# Fitting a minibinder to a YCII-related domain

The starting design is a helical minibinder of 85 residues that lays its first two helices across the strands of its target, a YCII-related domain-containing protein from Pseudomonadota.

Starting design: SKEEIEKNKEEIERLSREIIDLLIEIVALQRANPNKEASEALRAVIDLMADIVEFAKNPTPESIEELKEIIEELKEIRDKLRALQ

Target: MLYASFARVRPDKVDKLQAWLAELMRRRAEVLESFRQEGTREEQAYLLPDGQGFVLVHITDADDSDQANAAYETSSLPIDIEHHAMLEECLAERLPLRPSYRCTAAGD

Predicted structure:
């Protein structure tokens, strides 16, 4: 299943975030260990300018996005700890997903 | 010229903002109803991302035209997903 999220990048942190994304590319073995914990097959990140700065478009292919996020949130792997800290430093606000319609008959 | 490059950069930023709004809605629509058609639409959008980024960083008239074409394609996907809701 493909999942996507959007976040605004702090204006003075764009280069730093881009350098971190390049660092993830170099640390493939550690990234794959994190993927095994998450059930993730693929991760992609894109930076798009919008006149007010950059938006990070983050895409994952995983069996279960909620399970993958939970594993990432509780991970003690050094690369995941560094990733958390980098995103906290470099990202401003998340851009909310706003469906045209949503109706739920049962609480889940 | 510097003035021409700046005008193209401003237009690309406007188009990129429109693209981001379309992407957000498409993802929200897919997440609200994650059927096969919606998941295929999201894959098609993701396959465009590398082109979008490449055109957005090259402030030329050609990149502007390519981004406008991508916007029309994203609008068709968005409208199809709205109809499936």
């Amino acid at each position: 299943m493909l999942y996507a999220s959007f976040a605004r990048v702090r204006p003075d942190k764009v280069d730093k975030l881009q350098a971190w994304l390049a660092e993830l590319m170099r640390r493939r073995a550690e990234v794959l260990e994190s993927f095994r914990q998450e059930g993730t097959r693929e991760e992609q990140a894109y930076l798009l300018p919008d006149g007010q700065g950059f938006v990070l478009v983050h895409i994952t292919d995983a069996d279960d996005s909620d399970q993958a996020n939970a594993a990432y949130e509780t991970s003690s792997l050094p690369i995941d700890i560094e990733h958390h800290a980098m995103l906290e430093e470099c990202l401003a606000e998340r851009l909310p997903l706003r469906p045209s319609y949503r109706c739920t008959a049962a609480g889940d | 010229s510097k003035e021409e490059i700046e005008k193209n950069k401003e237009e690309i930023e406007r188009l990129s903002r429109e693209i981001i709004d379309l992407l957000i809605e498409i993802v929200a629509l897919q997440r609200a109803n994650p059927n096969k058609e919606a998941s295929e639409a999201l894959r098609a959008v993701i396959d465009l991302m590398a082109d979008i980024v490449e055109f957005a960083k090259n402030p030329t008239p050609e990149s502007i035209e390519e981004l406008k074409e991508i916007i029309e394609e994203l609008k068709e996907i968005r409208d199809k997903l709205r109809a499936l809701q």

On binder helix 1, Ser16 and Arg17 hydrogen-bond to the backbone of a target loop at Pro49 and Asp50. Farther along, binder Ile20, Leu23, Ile24 and Val27 cover a nonpolar surface that includes target Phe6, Leu48 and Leu97. Helix 2 runs from target Leu2, past Ile59 and Tyr46, to Pro49.

All structures here are computed, and each verdict on binding is a prediction drawn from a modelled interface, not a measurement. Each trial alters the incumbent, the best design so far, and its replacements are carried forward only if they improve on it.

## Trial 1: serine in place of Met49

Binder Met49, on helix 2, lies against target Tyr46, Leu48 and Val57. Compared with the incumbent, does the serine version have improved binding?

Prediction: No, modelled binding declines sharply.

The variant finds no reliable placement on the target. A small, polar serine probably leaves this nonpolar patch uncovered.

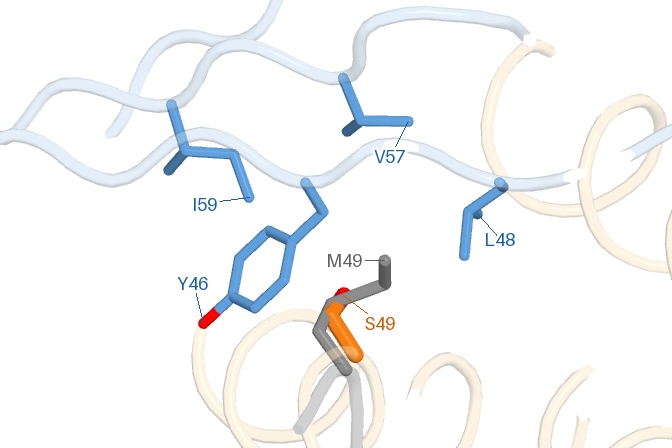
Serine in place of Met49, with the old side chain gray, the new one orange, and target Tyr46, Leu48, Val57 and Ile59 blue. Throughout, dashed lines are the polar contacts of just the one model drawn; a bond that most other predictions lack is treated as absent in the text.

## Trial 2: valine in place of Ile46

Binder Ile46, on helix 2, touches target Leu2 and Ile59. With valine here, is binding up, down or flat?

Prediction: Up, and the Val46 design becomes the incumbent.

Valine keeps both partners with one carbon fewer. Elsewhere, binder Glu25 loses its hydrogen bond to target Ser100, and binder Met49 leaves target Leu48. These contacts do not explain the gain.

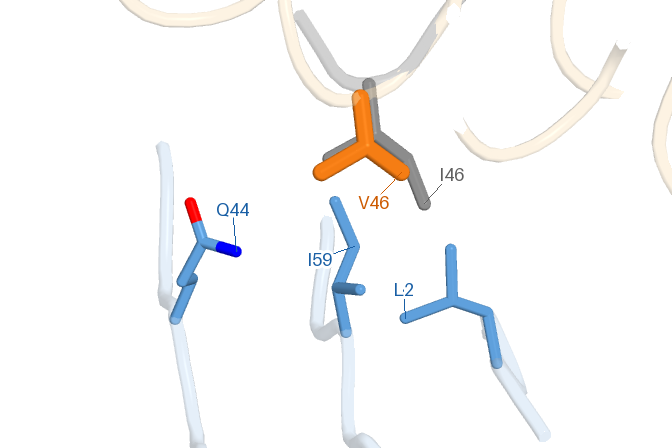
Valine in place of Ile46, with target Leu2, Gln44 and Ile59.

## Trial 3: lysine in place of Ala28

Binder Ala28, on helix 1, rests on target Leu97. Is the lysine variant likely to gain or lose affinity?

Prediction: Likely to lose affinity.

Lysine still meets that leucine, and binder Ile20 picks up target Asp50. A long, charged side chain may be harder to accommodate beside a nonpolar partner than alanine's methyl group.

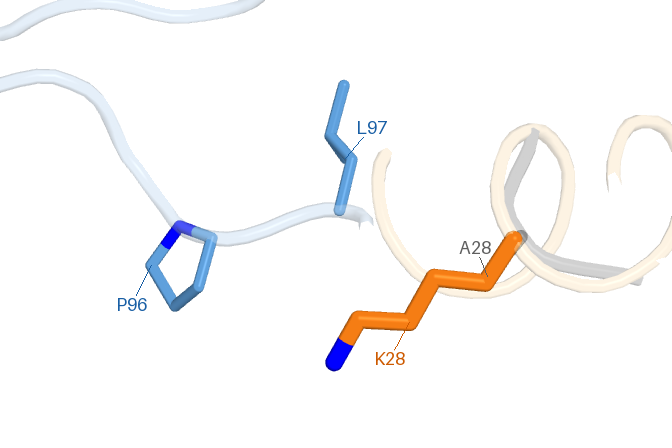
Lysine in place of Ala28, with target Pro96 and Leu97.

## Trial 4: phenylalanine in place of Arg43

In the incumbent, Arg43 on helix 2 touches target Leu2 and forms salt bridges with target Glu42 and Asp61. True or false: the phenylalanine variant would outperform the incumbent?

Prediction: False, it would underperform by a wide margin.

The ring keeps the leucine contact but cannot pair with the acids, which is the likely main cost. Binder Arg31 also loses a hydrogen bond to the backbone of target Ala4.

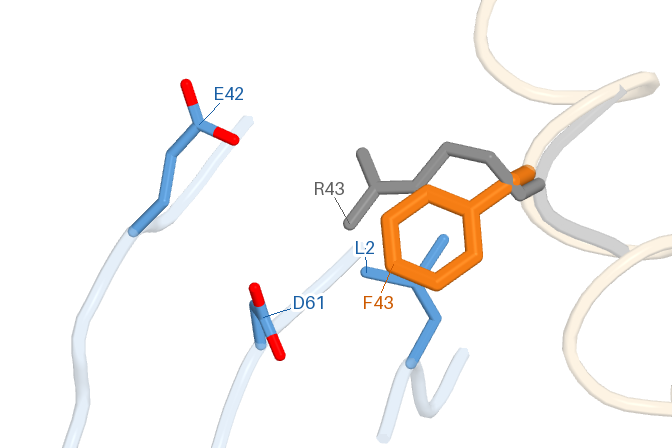
Phenylalanine in place of Arg43, with target Leu2, Glu42 and Asp61.

## Trial 5: histidine in place of Arg43

Binder Arg43 spans target Leu2 and the acidic pair Glu42 and Asp61. How does binding shift, if at all, with histidine?

Prediction: It shifts downward.

Only the leucine contact survives at this position. Histidine is polar, but it is shorter than arginine and mostly uncharged at neutral pH, which probably makes it a poor partner for the carboxylates.

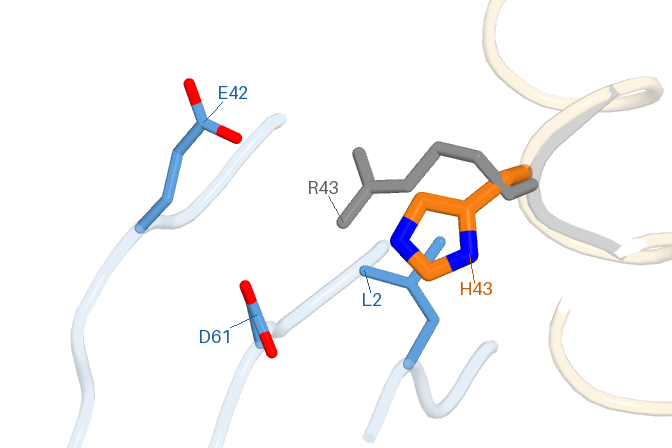
Histidine in place of Arg43, with target Leu2, Glu42 and Asp61.

## Trial 6: aspartate in place of Glu13, leucine in place of Arg43

Binder Glu13, on helix 1, touches target Gly51, while binder Arg43 engages target Leu2, Glu42 and Asp61. Does this pair of replacements favour binding or disfavour it?

Prediction: Disfavours it.

Binder Asp13 contacts target Asp50 and Gly51 and hydrogen-bonds to the glycine's backbone. Binder Leu43 retains only target Leu2. The missing salt bridges plausibly outweigh the new bond, though the two effects are not separated.

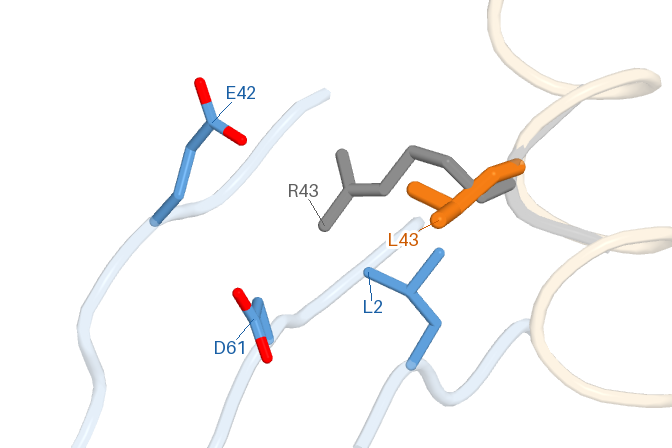
Leucine in place of Arg43, with target Leu2, Glu42 and Asp61.

## Trial 7: asparagine in place of Arg17

Binder Arg17 lies against target Asp50 and hydrogen-bonds to its backbone. Does the asparagine version bind better than the incumbent?

Prediction: No, computed binding declines steeply.

Asparagine only grazes the aspartate, and the hydrogen bond is gone. It seems too short to hold the loop, and it offers the acid no positive charge.

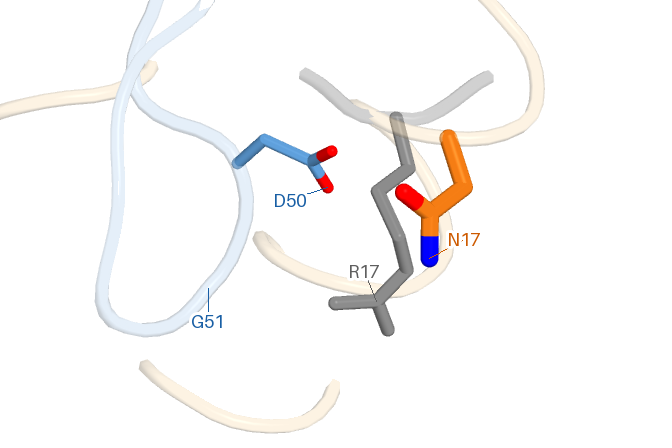
Asparagine in place of Arg17, with target Asp50 and Gly51.

## Trial 8: leucine in place of Met49

The incumbent's Met49 contacts target Tyr46 and Val57. Up, down or flat: where is binding after a change to leucine?

Prediction: Flat, so methionine stays.

Leucine keeps target Tyr46 and trades target Val57 for Ile59. A nonpolar side chain of similar bulk can apparently cover this patch in a different way.

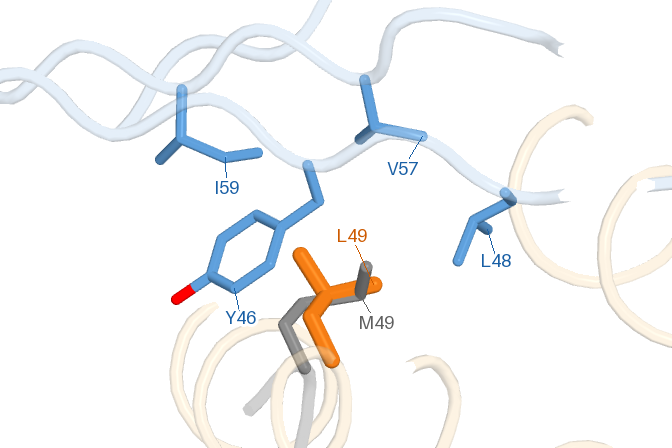
Leucine in place of Met49, with target Tyr46, Leu48, Val57 and Ile59.

## Trial 9: valine in place of Ile52

Binder Ile52, on helix 2, sits against target Leu48. Is affinity likely to rise or fall with valine?

Prediction: Likely neither; affinity probably holds, and isoleucine stays.

Valine reaches the same leucine, which binder Met49 now touches too. Isoleucine's extra carbon appears to add little.

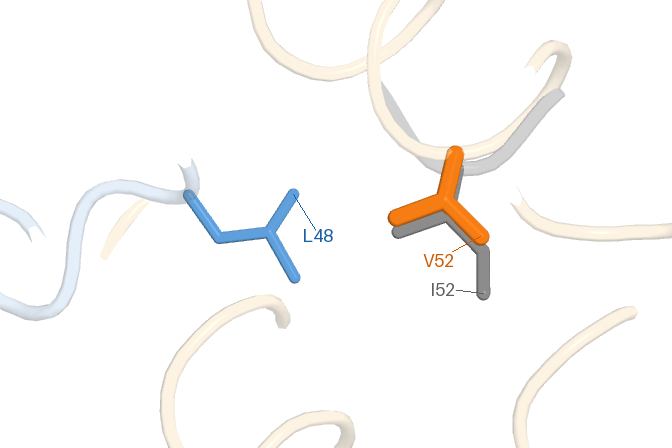
Valine in place of Ile52, with target Leu48.

## Trial 10: aspartate in place of Val27

Binder Val27, on helix 1, nestles among target Ala4, Phe6 and Leu97. True or false: the aspartate variant would outperform the incumbent?

Prediction: True, it would. Asp27 joins Val46 in the new incumbent.

Aspartate gives up target Phe6 and Leu97 but hydrogen-bonds to the backbone of target Ala4. Binder Gln30 now touches target Met1 and bonds to the backbone of target Leu2, while binder Ile24 trades target Leu95 for Pro96. A carboxylate can accept a hydrogen bond from a backbone NH, as valine's side chain cannot, so the gain may come from fastening helix 1 along this strand.

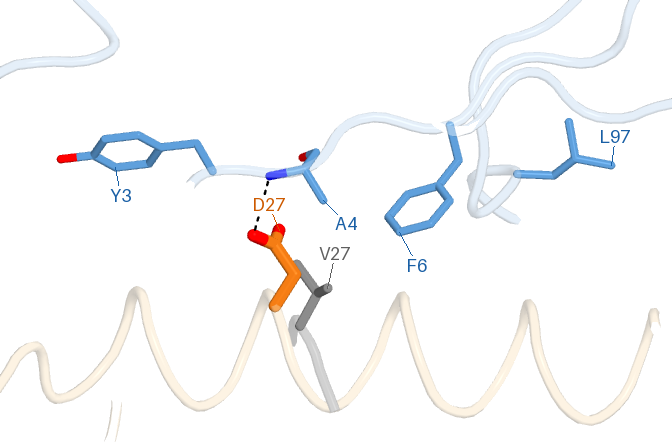
Aspartate in place of Val27, with target Tyr3, Ala4, Phe6 and Leu97.

## Trial 11: methionine in place of Gln30, leucine in place of Val46

Binder Gln30 touches target Met1 and bonds to the backbone of target Leu2, while binder Val46 meets target Ile59. How, if at all, does binding shift with both replacements?

Prediction: It shifts far downward.

Binder Met30 loses the bond and merely brushes target Met1. Binder Leu46 contacts target Leu2 and Ile59. The missing amide may be the cause, or the added bulk at position 46, where valine also beats isoleucine; the trial cannot tell them apart.

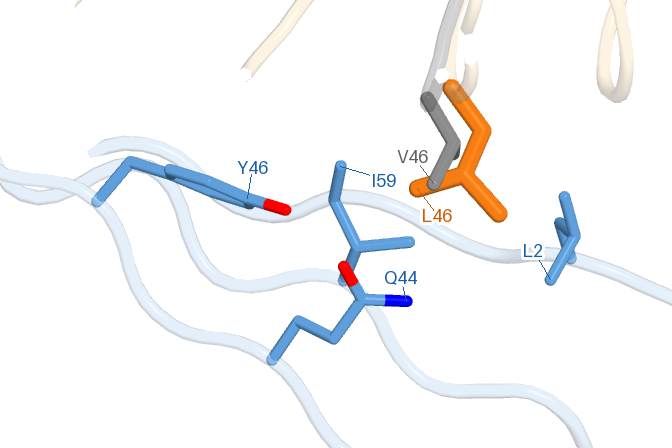
Leucine in place of Val46, with target Leu2, Gln44, Tyr46 and Ile59.

## Trial 12: lysine in place of both Val53 and Glu76

Binder Val53, on helix 2, touches target Tyr46, and binder Glu76, on helix 3, has no lasting target contact. Do the lysines favour binding or disfavour it?

Prediction: Neither, it seems, and the incumbent stands.

Binder Lys53 still meets the tyrosine, perhaps through the hydrocarbon part of its side chain. Binder Lys76 finds no regular partner on the target.

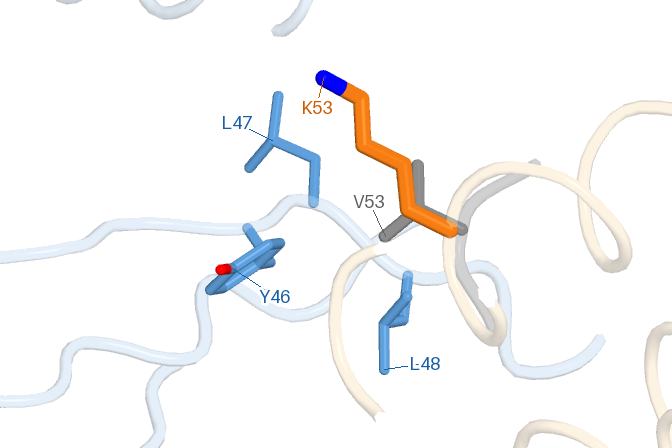
Lysine in place of Val53, with target Tyr46, Leu47 and Leu48.

## Trial 13: glutamine in place of Arg43

Binder Arg43 still rests on target Leu2 and pairs with target Glu42 and Asp61. Does the glutamine version improve on the incumbent's binding?

Prediction: No, modelled binding declines.

Glutamine keeps the leucine contact without the salt bridges. Even a flexible polar side chain falls short, suggesting that arginine's charge and reach are what count.

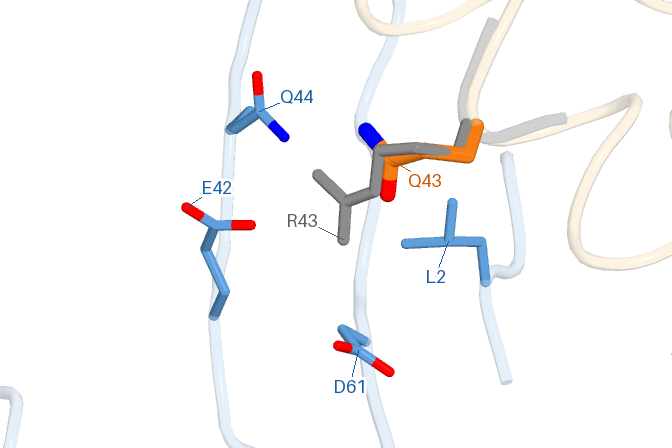
Glutamine in place of Arg43, with target Leu2, Glu42, Gln44 and Asp61.

## Trial 14: valine in place of Met49

In this incumbent, Met49 lies against target Tyr46. Is binding up, down or flat with valine?

Prediction: Down, by a large amount.

Valine also touches the tyrosine, so the contacts alone do not explain the drop. Since leucine is tolerated here while serine and valine are not, the position probably needs a nonpolar side chain of sufficient length.

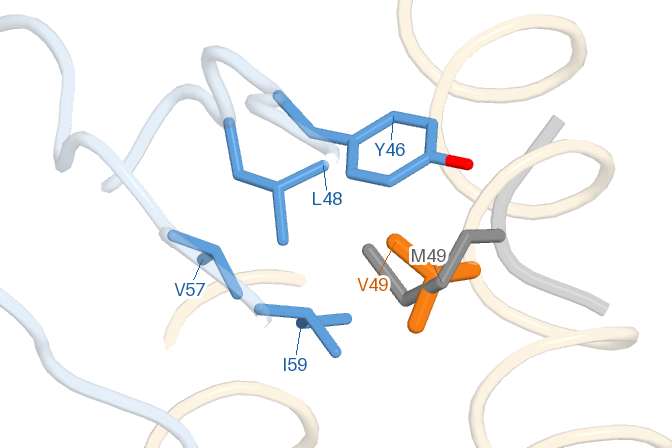
Valine in place of Met49, with target Tyr46, Leu48, Val57 and Ile59.

## Trial 15: methionine in place of Ile52, lysine in place of Ala56

Late in helix 2, binder Ile52 meets target Leu48 and binder Ala56 meets target Pro49. Is the double variant likely to gain or lose affinity?

Prediction: Likely to lose a great deal.

Neither new residue stays in contact with the target, and binder Gln30 loses its bond to target Leu2. Longer side chains may unseat this end of the helix, but neither replacement can be blamed alone.

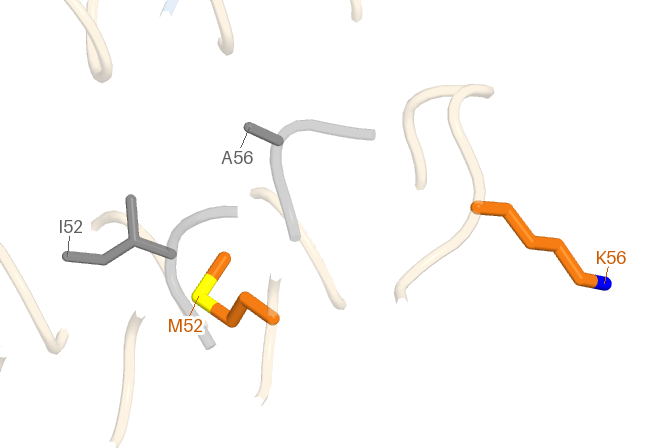
Methionine in place of Ile52 and lysine in place of Ala56, with the old binder laid onto the new pose.

## Trial 16: glutamate in place of Asp27

Binder Asp27 touches target Ala4 and hydrogen-bonds to its backbone. True or false: the glutamate variant would outperform the incumbent?

Prediction: False, the two would roughly tie, so aspartate stays.

Glutamate still touches the alanine, but both it and binder Arg31 now lack a bond to that backbone. The contacts leave the tie unexplained, and they caution against crediting aspartate's earlier gain solely to its hydrogen bond.

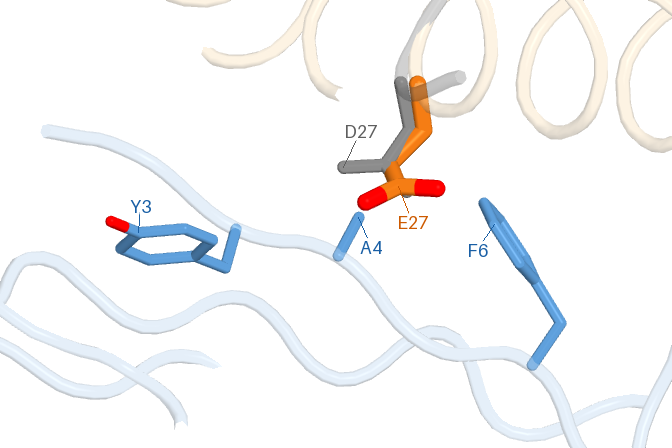
Glutamate in place of Asp27, with target Tyr3, Ala4 and Phe6.

## Trial 17: methionine in place of Leu23, glutamate in place of Leu42

Binder Leu23, on helix 1, contacts target Phe6, and binder Leu42, on helix 2, contacts target Leu2. How does binding shift, if at all, with this pair?

Prediction: It doesn't shift appreciably, and both leucines stay.

Each new side chain keeps its predecessor's partner. Methionine is similarly nonpolar, and glutamate may offer its methylene groups while leaving its charge in water.

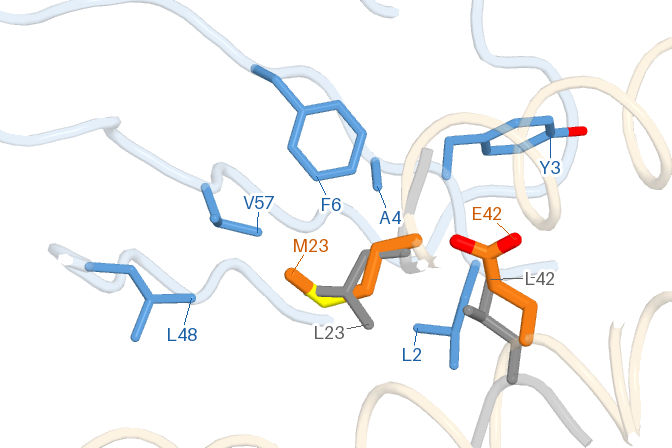
Methionine in place of Leu23 and glutamate in place of Leu42, with target residues including Leu2 and Phe6.

## Trial 18: phenylalanine in place of Arg17

Binder Arg17 rests against target Asp50, bonded to its backbone. Does phenylalanine favour binding or disfavour it?

Prediction: Strongly disfavours it.

The ring settles against target Arg8 instead, and binder Ser16 loses its packing with target Pro49. As with asparagine, the likely cost is giving up arginine's hold on the loop, which bulk alone does not replace.

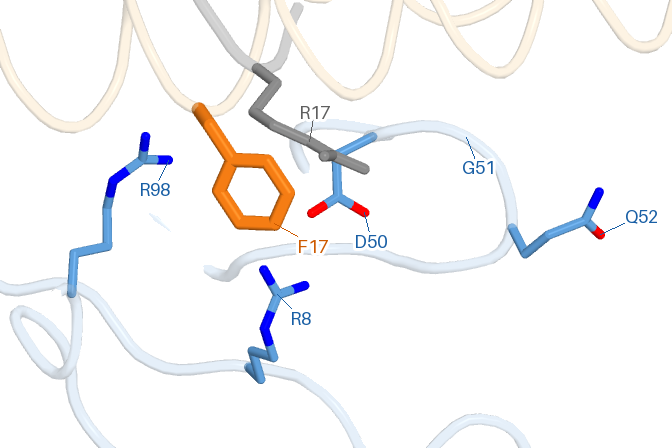
Phenylalanine in place of Arg17, with target residues including Arg8, Asp50 and Gly51.

## Trial 19: alanine in place of Lys7, proline in place of Ala50

Binder Lys7, on helix 1, makes no sustained target contact, and binder Ala50, on helix 2, just skims target Tyr46. Compared with the incumbent, does this version have improved binding?

Prediction: Yes, modelled binding improves, and both replacements are kept.

Binder Pro50 sits against the tyrosine, binder Val46 regains target Leu2, and binder Ala7 remains unengaged. Proline's ring often packs well on aromatic rings, which may help here despite its tendency to bend helices. Neither replacement is tested alone, so the credit is unresolved.

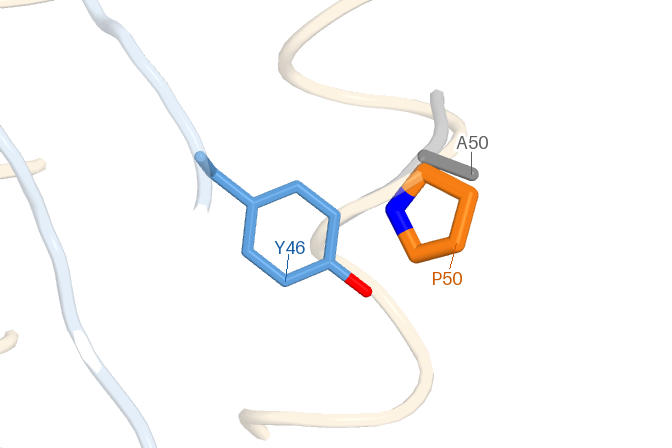
Proline in place of Ala50, with target Tyr46.

## The resulting design

The best design overall has alanine in place of Lys7, aspartate in place of Val27, valine in place of Ile46 and proline in place of Ala50. It is predicted to bind far better than the start, and its interface is modelled with confidence.

Final design: SKEEIEANKEEIERLSREIIDLLIEIDALQRANPNKEASEALRAVVDLMPDIVEFAKNPTPESIEELKEIIEELKEIRDKLRALQ

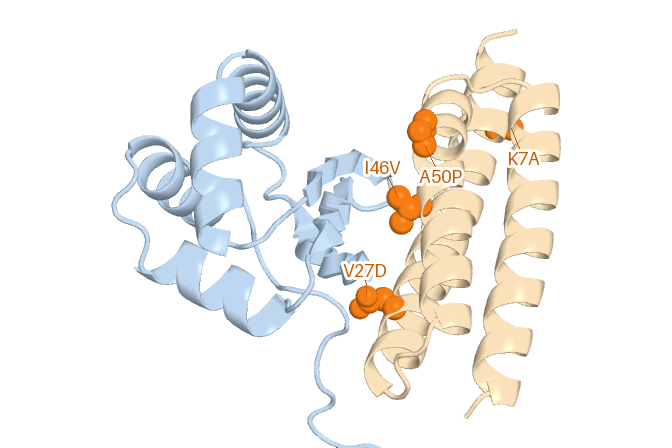
The whole final complex, with the target pale blue, the binder pale orange and the side chains that differ from the start as orange spheres.

## What this target wants from a binder

The predictions favour arginine at binder positions 17 and 43, the first holding the target loop at Asp50 and the second pairing with target Glu42 and Asp61. Along the target's first strand they favour polar partners: aspartate or glutamate at binder position 27, accompanied in the final design by Gln30 and Arg31, which bond to the target backbone.

The middle of the modelled interface is nonpolar. Binder Ile20, Leu23, Ile24 and Ile52 cover the surface around target Phe6 and Leu48. Size appears to matter here, since binder position 46 does best with compact valine, whereas position 49 calls for methionine or leucine. Proline at binder position 50 is supported only as part of a pair.

The predictions argue against uncharged replacements for Arg17 or Arg43 of the binder, short side chains at its position 49 and lysine at 28. They also disfavour methionine at 30 combined with leucine at 46, and methionine at 52 combined with lysine at 56.